The target was a fibronectin type III domain-containing protein from Flavobacteriaceae.

Target sequence: MRKLFYFMLVGLMLNCSSSNDDDNNSDNNTPIDEETCQTPQALSASVSSNLVTISWYDGNGSDLFNIEYGPLGFTLGNGTTINSSETYKDLIGLPSETTYDFYVRANCGGTETSEWAGPHSFVTD

Starting nanobody, numbered sequentially along the chain: QVQLVESGGGLVQAGGSLRLSCAASGSVPNVNWRGWYRQAPGKQRELVAAIETDGSIYYADSVKGRFTLSRDNAKNTVYLQMNSLKPEDTAVYYCNVDAYDSYWGQGTQVTVSS

Folding the sequences together gives this model.
């Protein structure tokens, strides 16, 4: 609906539009749809006793997410890697009173993954 | 590669007890912890109890003092002893192995009537 209105306004420009804009960071020239592998949003952590629940919003309907976490400021690639089939993951047994970062990305089918979202910091109890 | 088989669910009156079992076949390297989740209708699945490799045990606040998690390493099985059951404990209970990937059982229904 919103993209349809934009399409009407940009219709003359799209006739002259090059596919170069599509090359930069868009894999389609249609309204945003479920075929785009969107990066997770709204990263959050809930901390209660020894349980940390990290969570995110997924706009893709994905059933697989890659997660990496580590001490505050760790370099992506050097942390602890885990997966989740949900838009959350429970972590237990982390050292208390310690600051962590986590990153998450969506898997959108086949070999397609989103960019990594994060870091998002949390402090354990 | 690994399969988890739950058993022990059922219908019980409030104040009663049940014991859930989860036997694992196969092996999973680098297990972080094993335990039980539950999911009530219309709610998000929640971690109920978990045992880490070093034997440390987590319990959700809602079940502390009533539920006891234990393991038998020789049988590759974890148990959840559920005492003083309440209607609020009604849910599908899933056993879980947390490693690089999560492994799940198919779930066993626990229903606590008032």
């Amino acid at each position: 609906m919103r993209k349809l209105f934009y399409f009407m306004l940009v219709g003359l420009m799209l006739n002259c539009s090059s596919s170069n804009d599509d090359d930069n960071n868009s894999d389609n020239n249609t309204p945003i749809d479920e075929e785009t592998c969107q990066t997770p949003q709204a990263l959050s952590a809930s901390v209660s006793s020894n349980l940390v629940t990290i969570s995110w919003y997924d706009g893709n309907g994905s059933d697989l997410f890659n997660i990496e976490y580590g001490p505050l400021g760790f370099t992506l690639g050097n942390g602890t890697t885990i997966n989740s089939s949900e838009t959350y993951k429970d972590l237990i047994g982390l050292p208390s009173e310690t600051t962590y970062d986590f990153y998450v990305r969506a898997n959108c089918g086949g070999t397609e993954t989103s960019e990594w979202a994060g870091p998002h910091s949390f402090v354990t109890d | 590669q690994v399969q988890l088989v739950e058993s022990g669910g059922g219908l019980v009156q409030a104040g009663g007890s049940l014991r859930l079992s989860c036997a694992a076949s196969g092996s999973v390297p680098n297990v972080n912890w094993r335990g039980w989740y539950r999911q009530a209708p219309g709610k998000q699945r929640e971690l109920v109890a978990a045992i880490e490799t070093d034997g440390s045990i987590y319990y959700a606040d809602s079940v502390k003092g009533r539920f006891t998690l234990s393991r038998d390493n020789a049988k590759n099985t974890v148990y959840l002893q559920m005492n003083s059951l309440k209607p609020e404990d009604t849910a599908v209970y899933y056993c879980n192995v947390d490693a690089y990937d999560s492994y799940w059982g198919q779930g066993t229904q626990v229903t606590v009537s008032s």

All structures and binding outcomes described here came from computation, not from experiment.

## Design 1: Ala50Tyr

Binder Ala50, in CDR2, only grazed target Ile92. All told, the Ala50Tyr variant was predicted to bind far more weakly than the starting nanobody, which remained the incumbent. No reliable complex emerged, perhaps because the original arrangement left too little room for a ring.

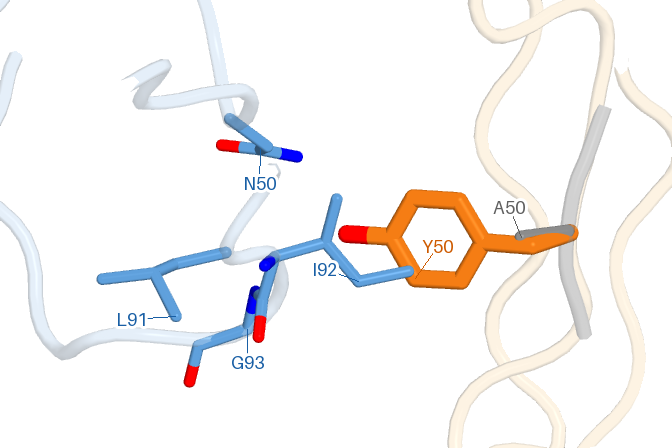
Ala50Tyr overlaid on the earlier pose near target Asn50, Leu91, Ile92 and Gly93, with the old side chain gray, the new one orange and target residues blue. Throughout, dashed lines are the polar contacts of just the one model drawn; only those that persist from model to model count as bonds in the text.

## Design 2: Trp33Tyr

In CDR1, Trp33 rested against target Ile92. Bearing Trp33Tyr, the binder was predicted to bind more strongly, and it became the incumbent. Tyrosine kept the same contact, so the contacts did not explain the gain, although the smaller ring may have fitted more comfortably.

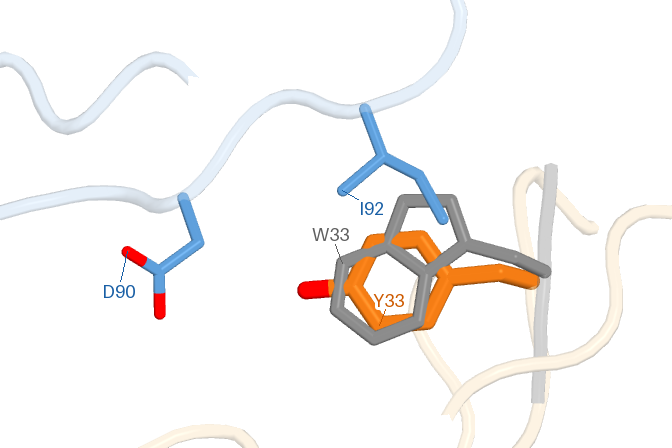
Trp33Tyr beside target Asp90 and Ile92.

## Design 3: Asp98His

Asp98, in CDR3, formed a salt bridge with target Lys89. Asp98His appeared to impair predicted binding severely and was discarded. The variant could not be placed with confidence, probably because the largely neutral histidine could not supply the negative charge that paired with the lysine.

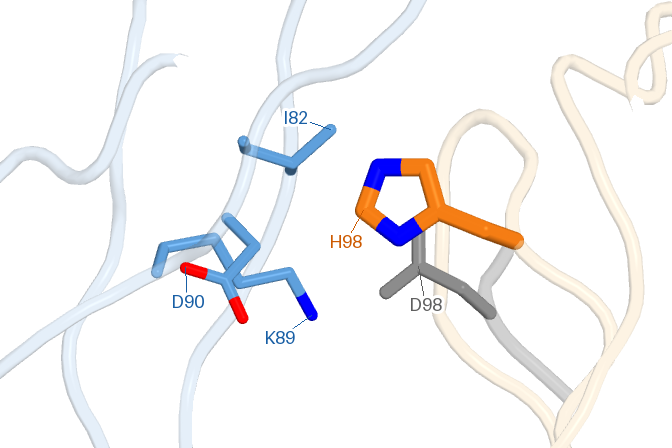
Asp98His with target Ile82, Lys89 and Asp90.

## Design 4: Tyr33Glu/Tyr100Arg/Asp101Trp

Tyr33 contacted target Ile92. In CDR3, Tyr100 lay along target Thr81, Ile82 and Asn83 and shared a backbone hydrogen bond with Asn83, to which binder Asp101 also hydrogen-bonded. Overall, the triple variant was predicted to bind far more weakly and was dropped. Its pose was uncertain, and the loss could not be assigned to any one mutation.

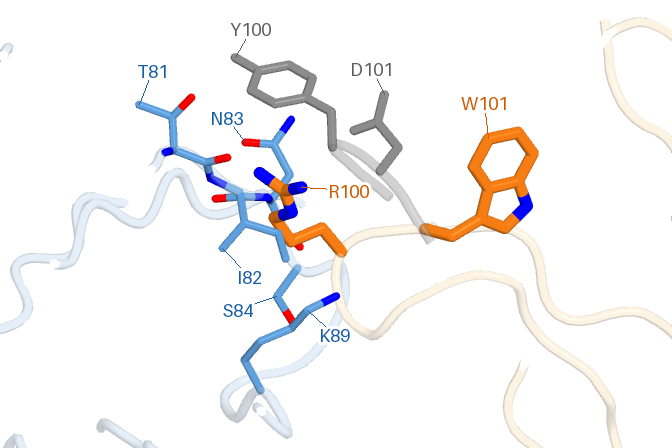
Tyr100Arg and Asp101Trp overlaid on the earlier pose near target Thr81, Ile82, Asn83 and Lys89.

## Design 5: Asp98Glu

This mutation lengthened the acid paired with target Lys89. Carrying Asp98Glu, the binder had about the same predicted strength, and the incumbent kept Asp98. Glutamate preserved the salt bridge, suggesting that charge mattered more here than exact reach.

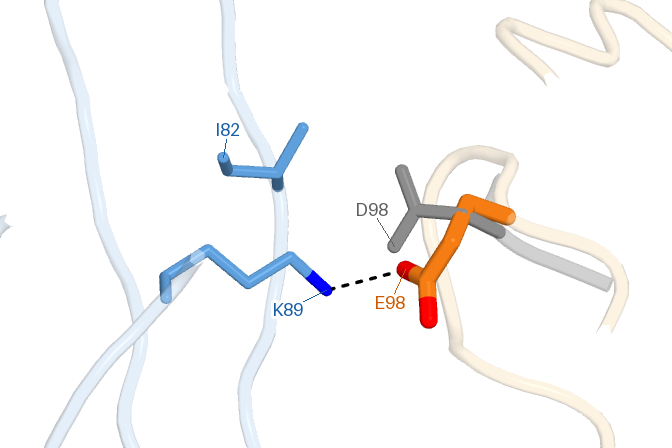
Asp98Glu beside target Ile82 and Lys89.

## Design 6: Ala50Trp/Glu52Phe/Asp98Trp

Ala50 skimmed target Ile92, its CDR2 neighbor Glu52 leaned against the same residue, and Asp98 paired with target Lys89. Together, the mutations appeared to weaken predicted binding and were not kept.

The nanobody docked differently. Its Trp50 touched target Leu51 and hydrogen-bonded to Asp90, its Phe52 met target Asp90 and Ile92, and its Trp98 lay against target Thr53, Ser55 and Tyr88. These contacts apparently did not make up for losing the original arrangement and its salt bridge.

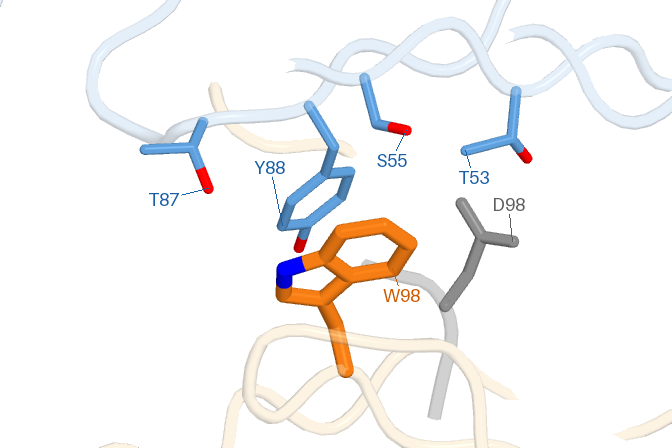
Asp98Trp near target Thr53, Ser55, Thr87 and Tyr88, with the old binder overlaid on the new pose.

## Design 7: Glu52Leu

Glu52 held a charged side chain against the hydrocarbon of target Ile92. On balance, the Glu52Leu variant was predicted to bind more strongly and became the incumbent, retaining Tyr33. Leucine also contacted the isoleucine, and probably suited it better because it offered nonpolar surface without the cost of stripping water from a carboxylate.

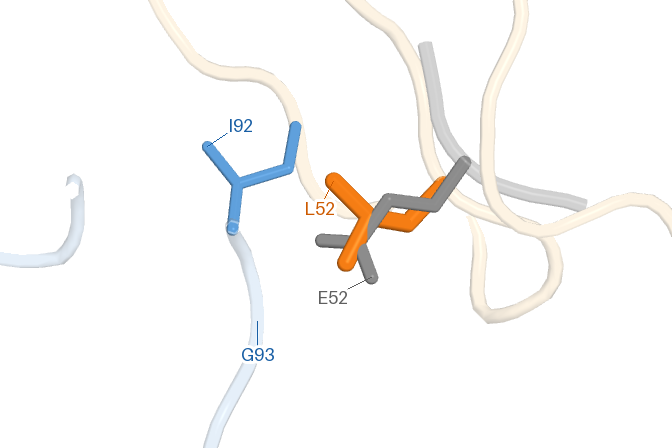
Glu52Leu beside target Ile92 and Gly93.

## Design 8: Tyr33Ile

The ring of Tyr33 lay against target Ile92. With Tyr33Ile, the binder was predicted to bind much less strongly, so tyrosine stayed. No dependable pose was found. Hydrophobicity alone seemed insufficient, perhaps because a short, branched side chain could not reproduce the reach and flat face of a ring.

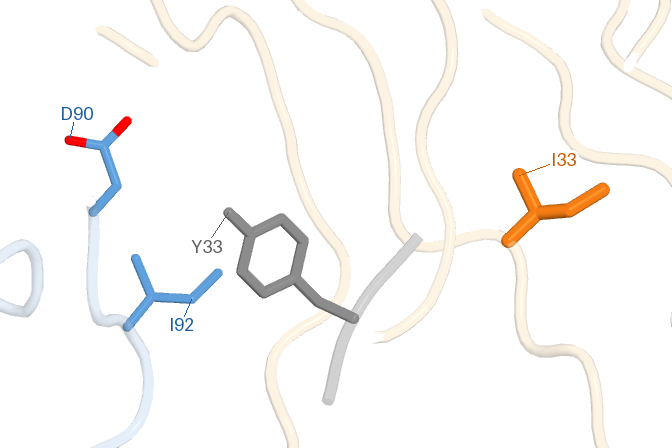
Tyr33Ile overlaid on the earlier pose near target Asp90 and Ile92.

## Design 9: Tyr58Glu

In the incumbent, Tyr58 of CDR2 contacted target Leu51. Tyr58Glu appeared to reduce predicted binding sharply and was rejected. Glutamate hydrogen-bonded to target Asn50 and touched both it and Ile92, but no longer met Leu51. The new hydrogen bond was probably poor compensation for replacing a ring with a charge beside nonpolar residues.

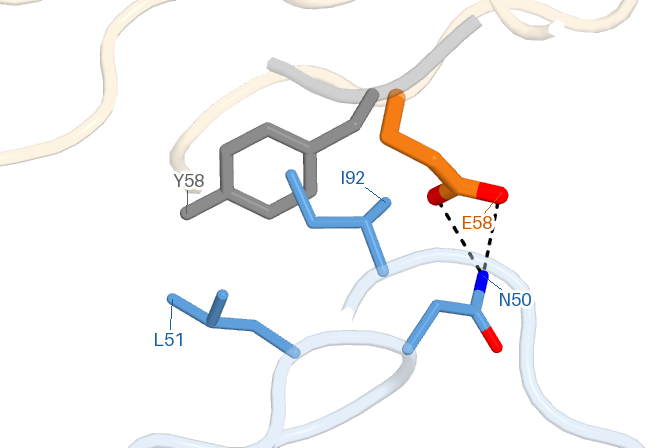
Tyr58Glu with target Asn50, Leu51 and Ile92.

## Design 10: Tyr33Leu/Leu52Trp/Tyr100Met

Tyr33 and Leu52 both touched target Ile92, while Tyr100 ran along target Thr81 to Asn83. All told, this variant was predicted to bind far more weakly and was set aside. The complex could not be modelled reliably. Losing the ring at binder position 33 echoed design 8, although crowding by Trp52 or the change to Met100 could also have contributed.

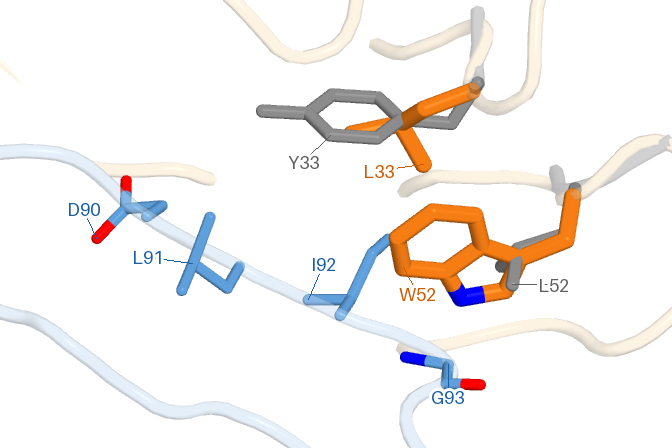
Leu52Trp and Tyr33Leu overlaid on the earlier pose near target Asp90, Leu91, Ile92 and Gly93.

## Design 11: Tyr100Arg/Asp101Tyr/Ser102Asn

In CDR3, Tyr100 and Asp101 hydrogen-bonded to target Asn83, and Ser102 to target Lys89. Bearing all three mutations, the binder was predicted to bind far less strongly, leaving the incumbent in place. No credible pose emerged. The changes may have disrupted the loop's polar contacts, but their separate effects were unresolved.

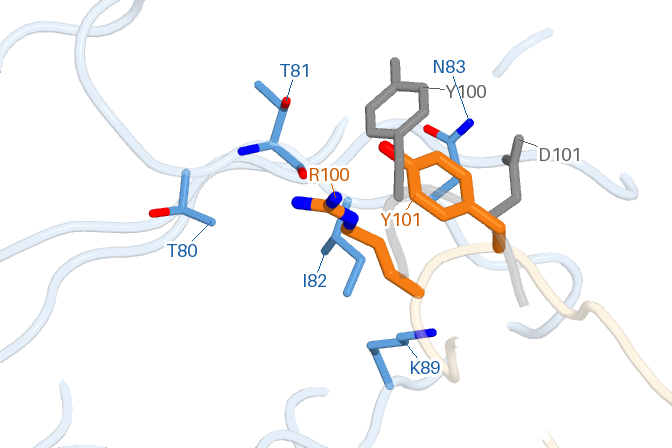
Tyr100Arg and Asp101Tyr overlaid on the earlier pose near target Thr81, Ile82, Asn83 and Lys89.

## Design 12: Tyr33Glu

The tyrosine facing target Ile92 was replaced by glutamate, this time alone. Tyr33Glu appeared to impair predicted binding greatly and was not adopted. The binder's placement was uncertain, consistent with a need for a ring here. This mutation might therefore have sufficed to cause the loss in design 4.

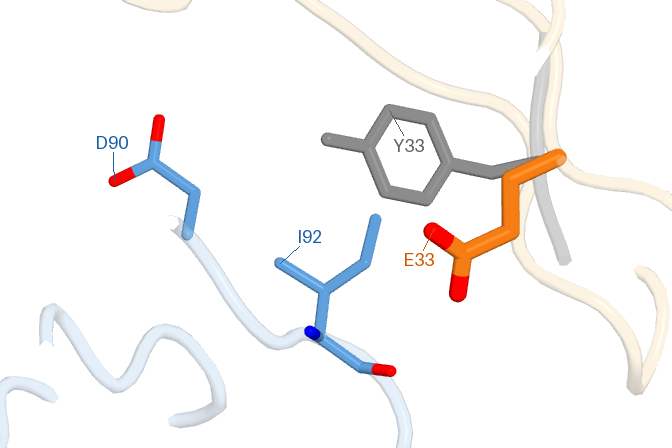
Tyr33Glu overlaid on the earlier pose near target Asp90 and Ile92.

## Design 13: Tyr58Asp

Aspartate replaced the tyrosine that contacted target Leu51. Overall, the Tyr58Asp variant was predicted to bind far more weakly, and the incumbent stood. Like glutamate, aspartate touched target Asn50 and Ile92 but left Leu51, again suggesting that an acid was a poor substitute for the ring.

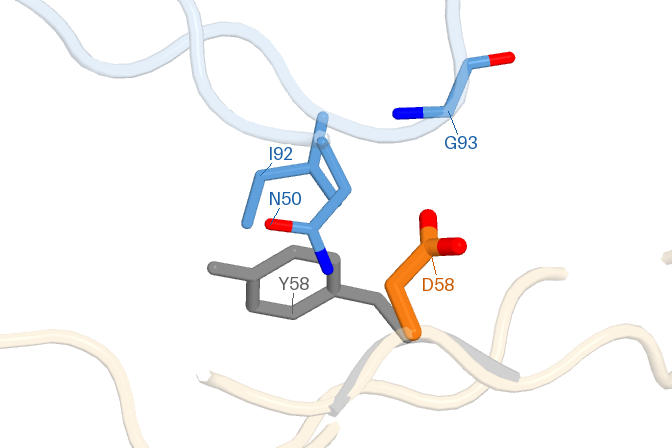
Tyr58Asp near target Asn50, Ile92 and Gly93, with the old binder overlaid on the new pose.

## Design 14: Thr53Pro/Tyr58Phe/Tyr100Ile

Thr53, in CDR2, made no lasting contact with the target. Tyr58 touched target Leu51, and Tyr100 lay along target Thr81 to Asn83. With these three mutations, the binder was predicted to bind more strongly, and it became the incumbent.

Pro53 likewise made no steady contact, while Phe58 touched both target Leu51 and Ile92. Ile100 gave up the tyrosine's packing but kept the backbone hydrogen bond to target Asn83. Better nonpolar contact or a stiffer CDR2 may have helped, but no mutation was isolated as the cause.

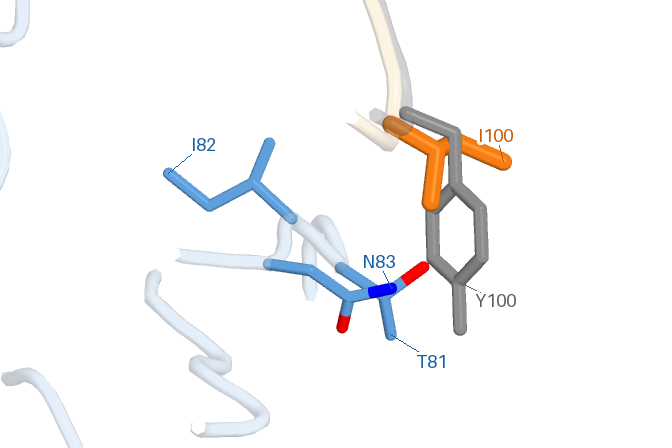
Tyr100Ile beside target Thr81, Ile82 and Asn83.

## Design 15: Tyr33Phe

This mutation removed the hydroxyl from the ring facing target Ile92. Tyr33Phe appeared to have little effect on predicted binding, and the incumbent retained tyrosine. Phenylalanine maintained the contact, implying that the ring was the important feature.

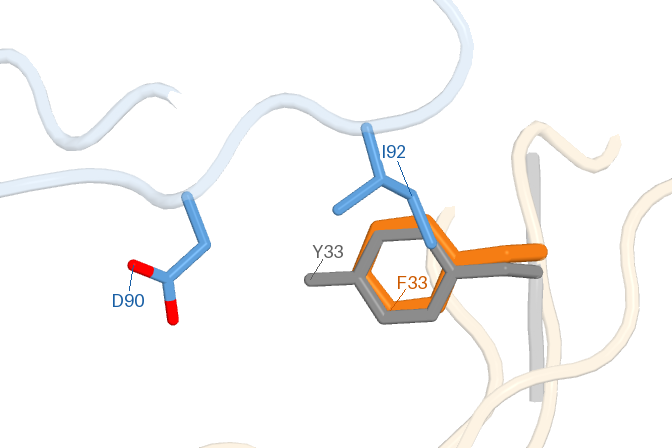
Tyr33Phe beside target Asp90 and Ile92.

## Design 16: Ile100Leu

Ile100 engaged target Asn83 through a backbone hydrogen bond. On balance, the Ile100Leu variant was predicted to bind no differently and was not carried forward. Leucine kept that bond and regained packing against target Thr81, Ile82 and Asn83, which apparently added little.

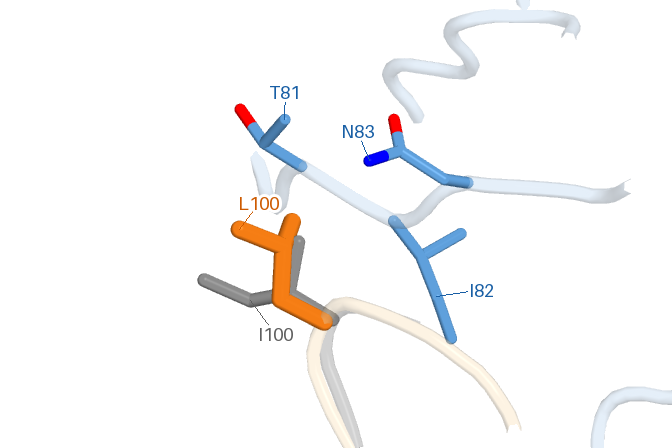
Ile100Leu beside target Thr81, Ile82 and Asn83.

## Design 17: Ile100Glu

An acid replaced the isoleucine whose backbone bonded to target Asn83. Bearing Ile100Glu, the binder showed essentially unchanged predicted strength, so isoleucine stayed. Glutamate preserved the backbone bond and both touched and hydrogen-bonded to target Thr81, while binder Phe58 lost contact with target Ile92. These changes may have offset each other, or each may have mattered little.

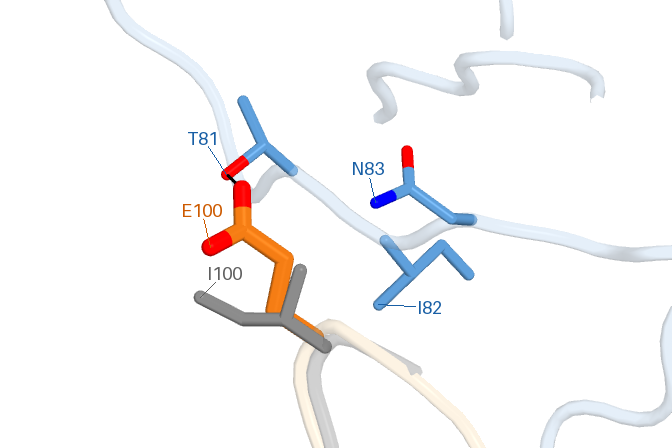
Ile100Glu beside target Thr81, Ile82 and Asn83.

## Design 18: Ile100Val

Valine shortened the side chain of Ile100, the backbone partner of target Asn83. Ile100Val appeared to leave predicted binding about the same, and the incumbent was retained. The backbone bond persisted. Because that bond required no side-chain atoms, it offered a likely explanation for the position's tolerance.

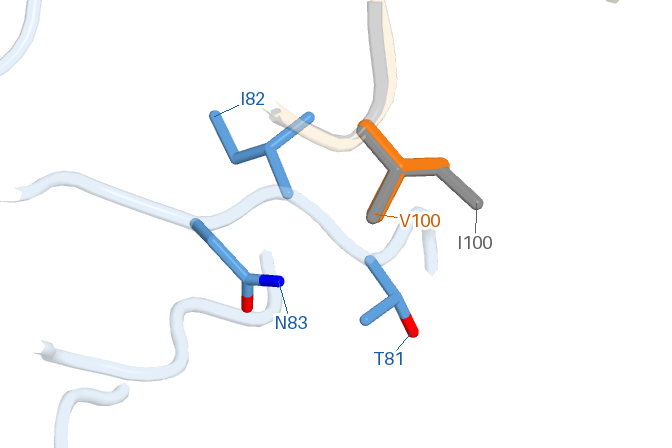
Ile100Val beside target Thr81, Ile82 and Asn83.

## Interface preferences

The best overall was design 14, carrying Trp33Tyr/Glu52Leu/Thr53Pro/Tyr58Phe/Tyr100Ile. Its complex was modelled with confidence, and it was predicted to bind far more strongly than the starting nanobody.

Final sequence: QVQLVESGGGLVQAGGSLRLSCAASGSVPNVNYRGWYRQAPGKQRELVAAILPDGSIFYADSVKGRFTLSRDNAKNTVYLQMNSLKPEDTAVYYCNVDAIDSYWGQGTQVTVSS

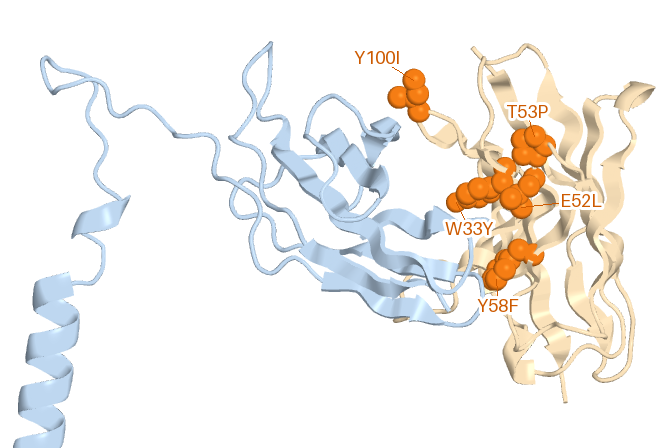
The whole final complex, with the target pale blue, the binder pale orange and side chains that differ from the start shown as orange spheres.

The predictions favored nonpolar contact around target Ile92 and Leu51. Binder Tyr33, Leu47, Leu52 and Phe58 all met the isoleucine, and Phe58 also reached the leucine. The preferred side chains were tyrosine or phenylalanine at binder position 33, leucine over glutamate at 52, and an aromatic ring at 58.

In CDR3, the predictions favored aspartate or glutamate at 98 to pair with target Lys89. Position 100 accepted isoleucine, leucine, valine or glutamate, each preserving the backbone bond to target Asn83. Binder Asp101 and Ser102 hydrogen-bonded to target Asn83 and Lys89, respectively, but were never varied alone. The framework added unmutated contacts: a hydrogen bond from Tyr37 to target Asp90, packing of Gln44 against target Tyr88, and a salt bridge from Arg45 to target Glu86.

The changes that the predictions argued against were removing the ring at binder position 33, adding bulk at 50, placing an acid at 58, and losing the negative charge at 98.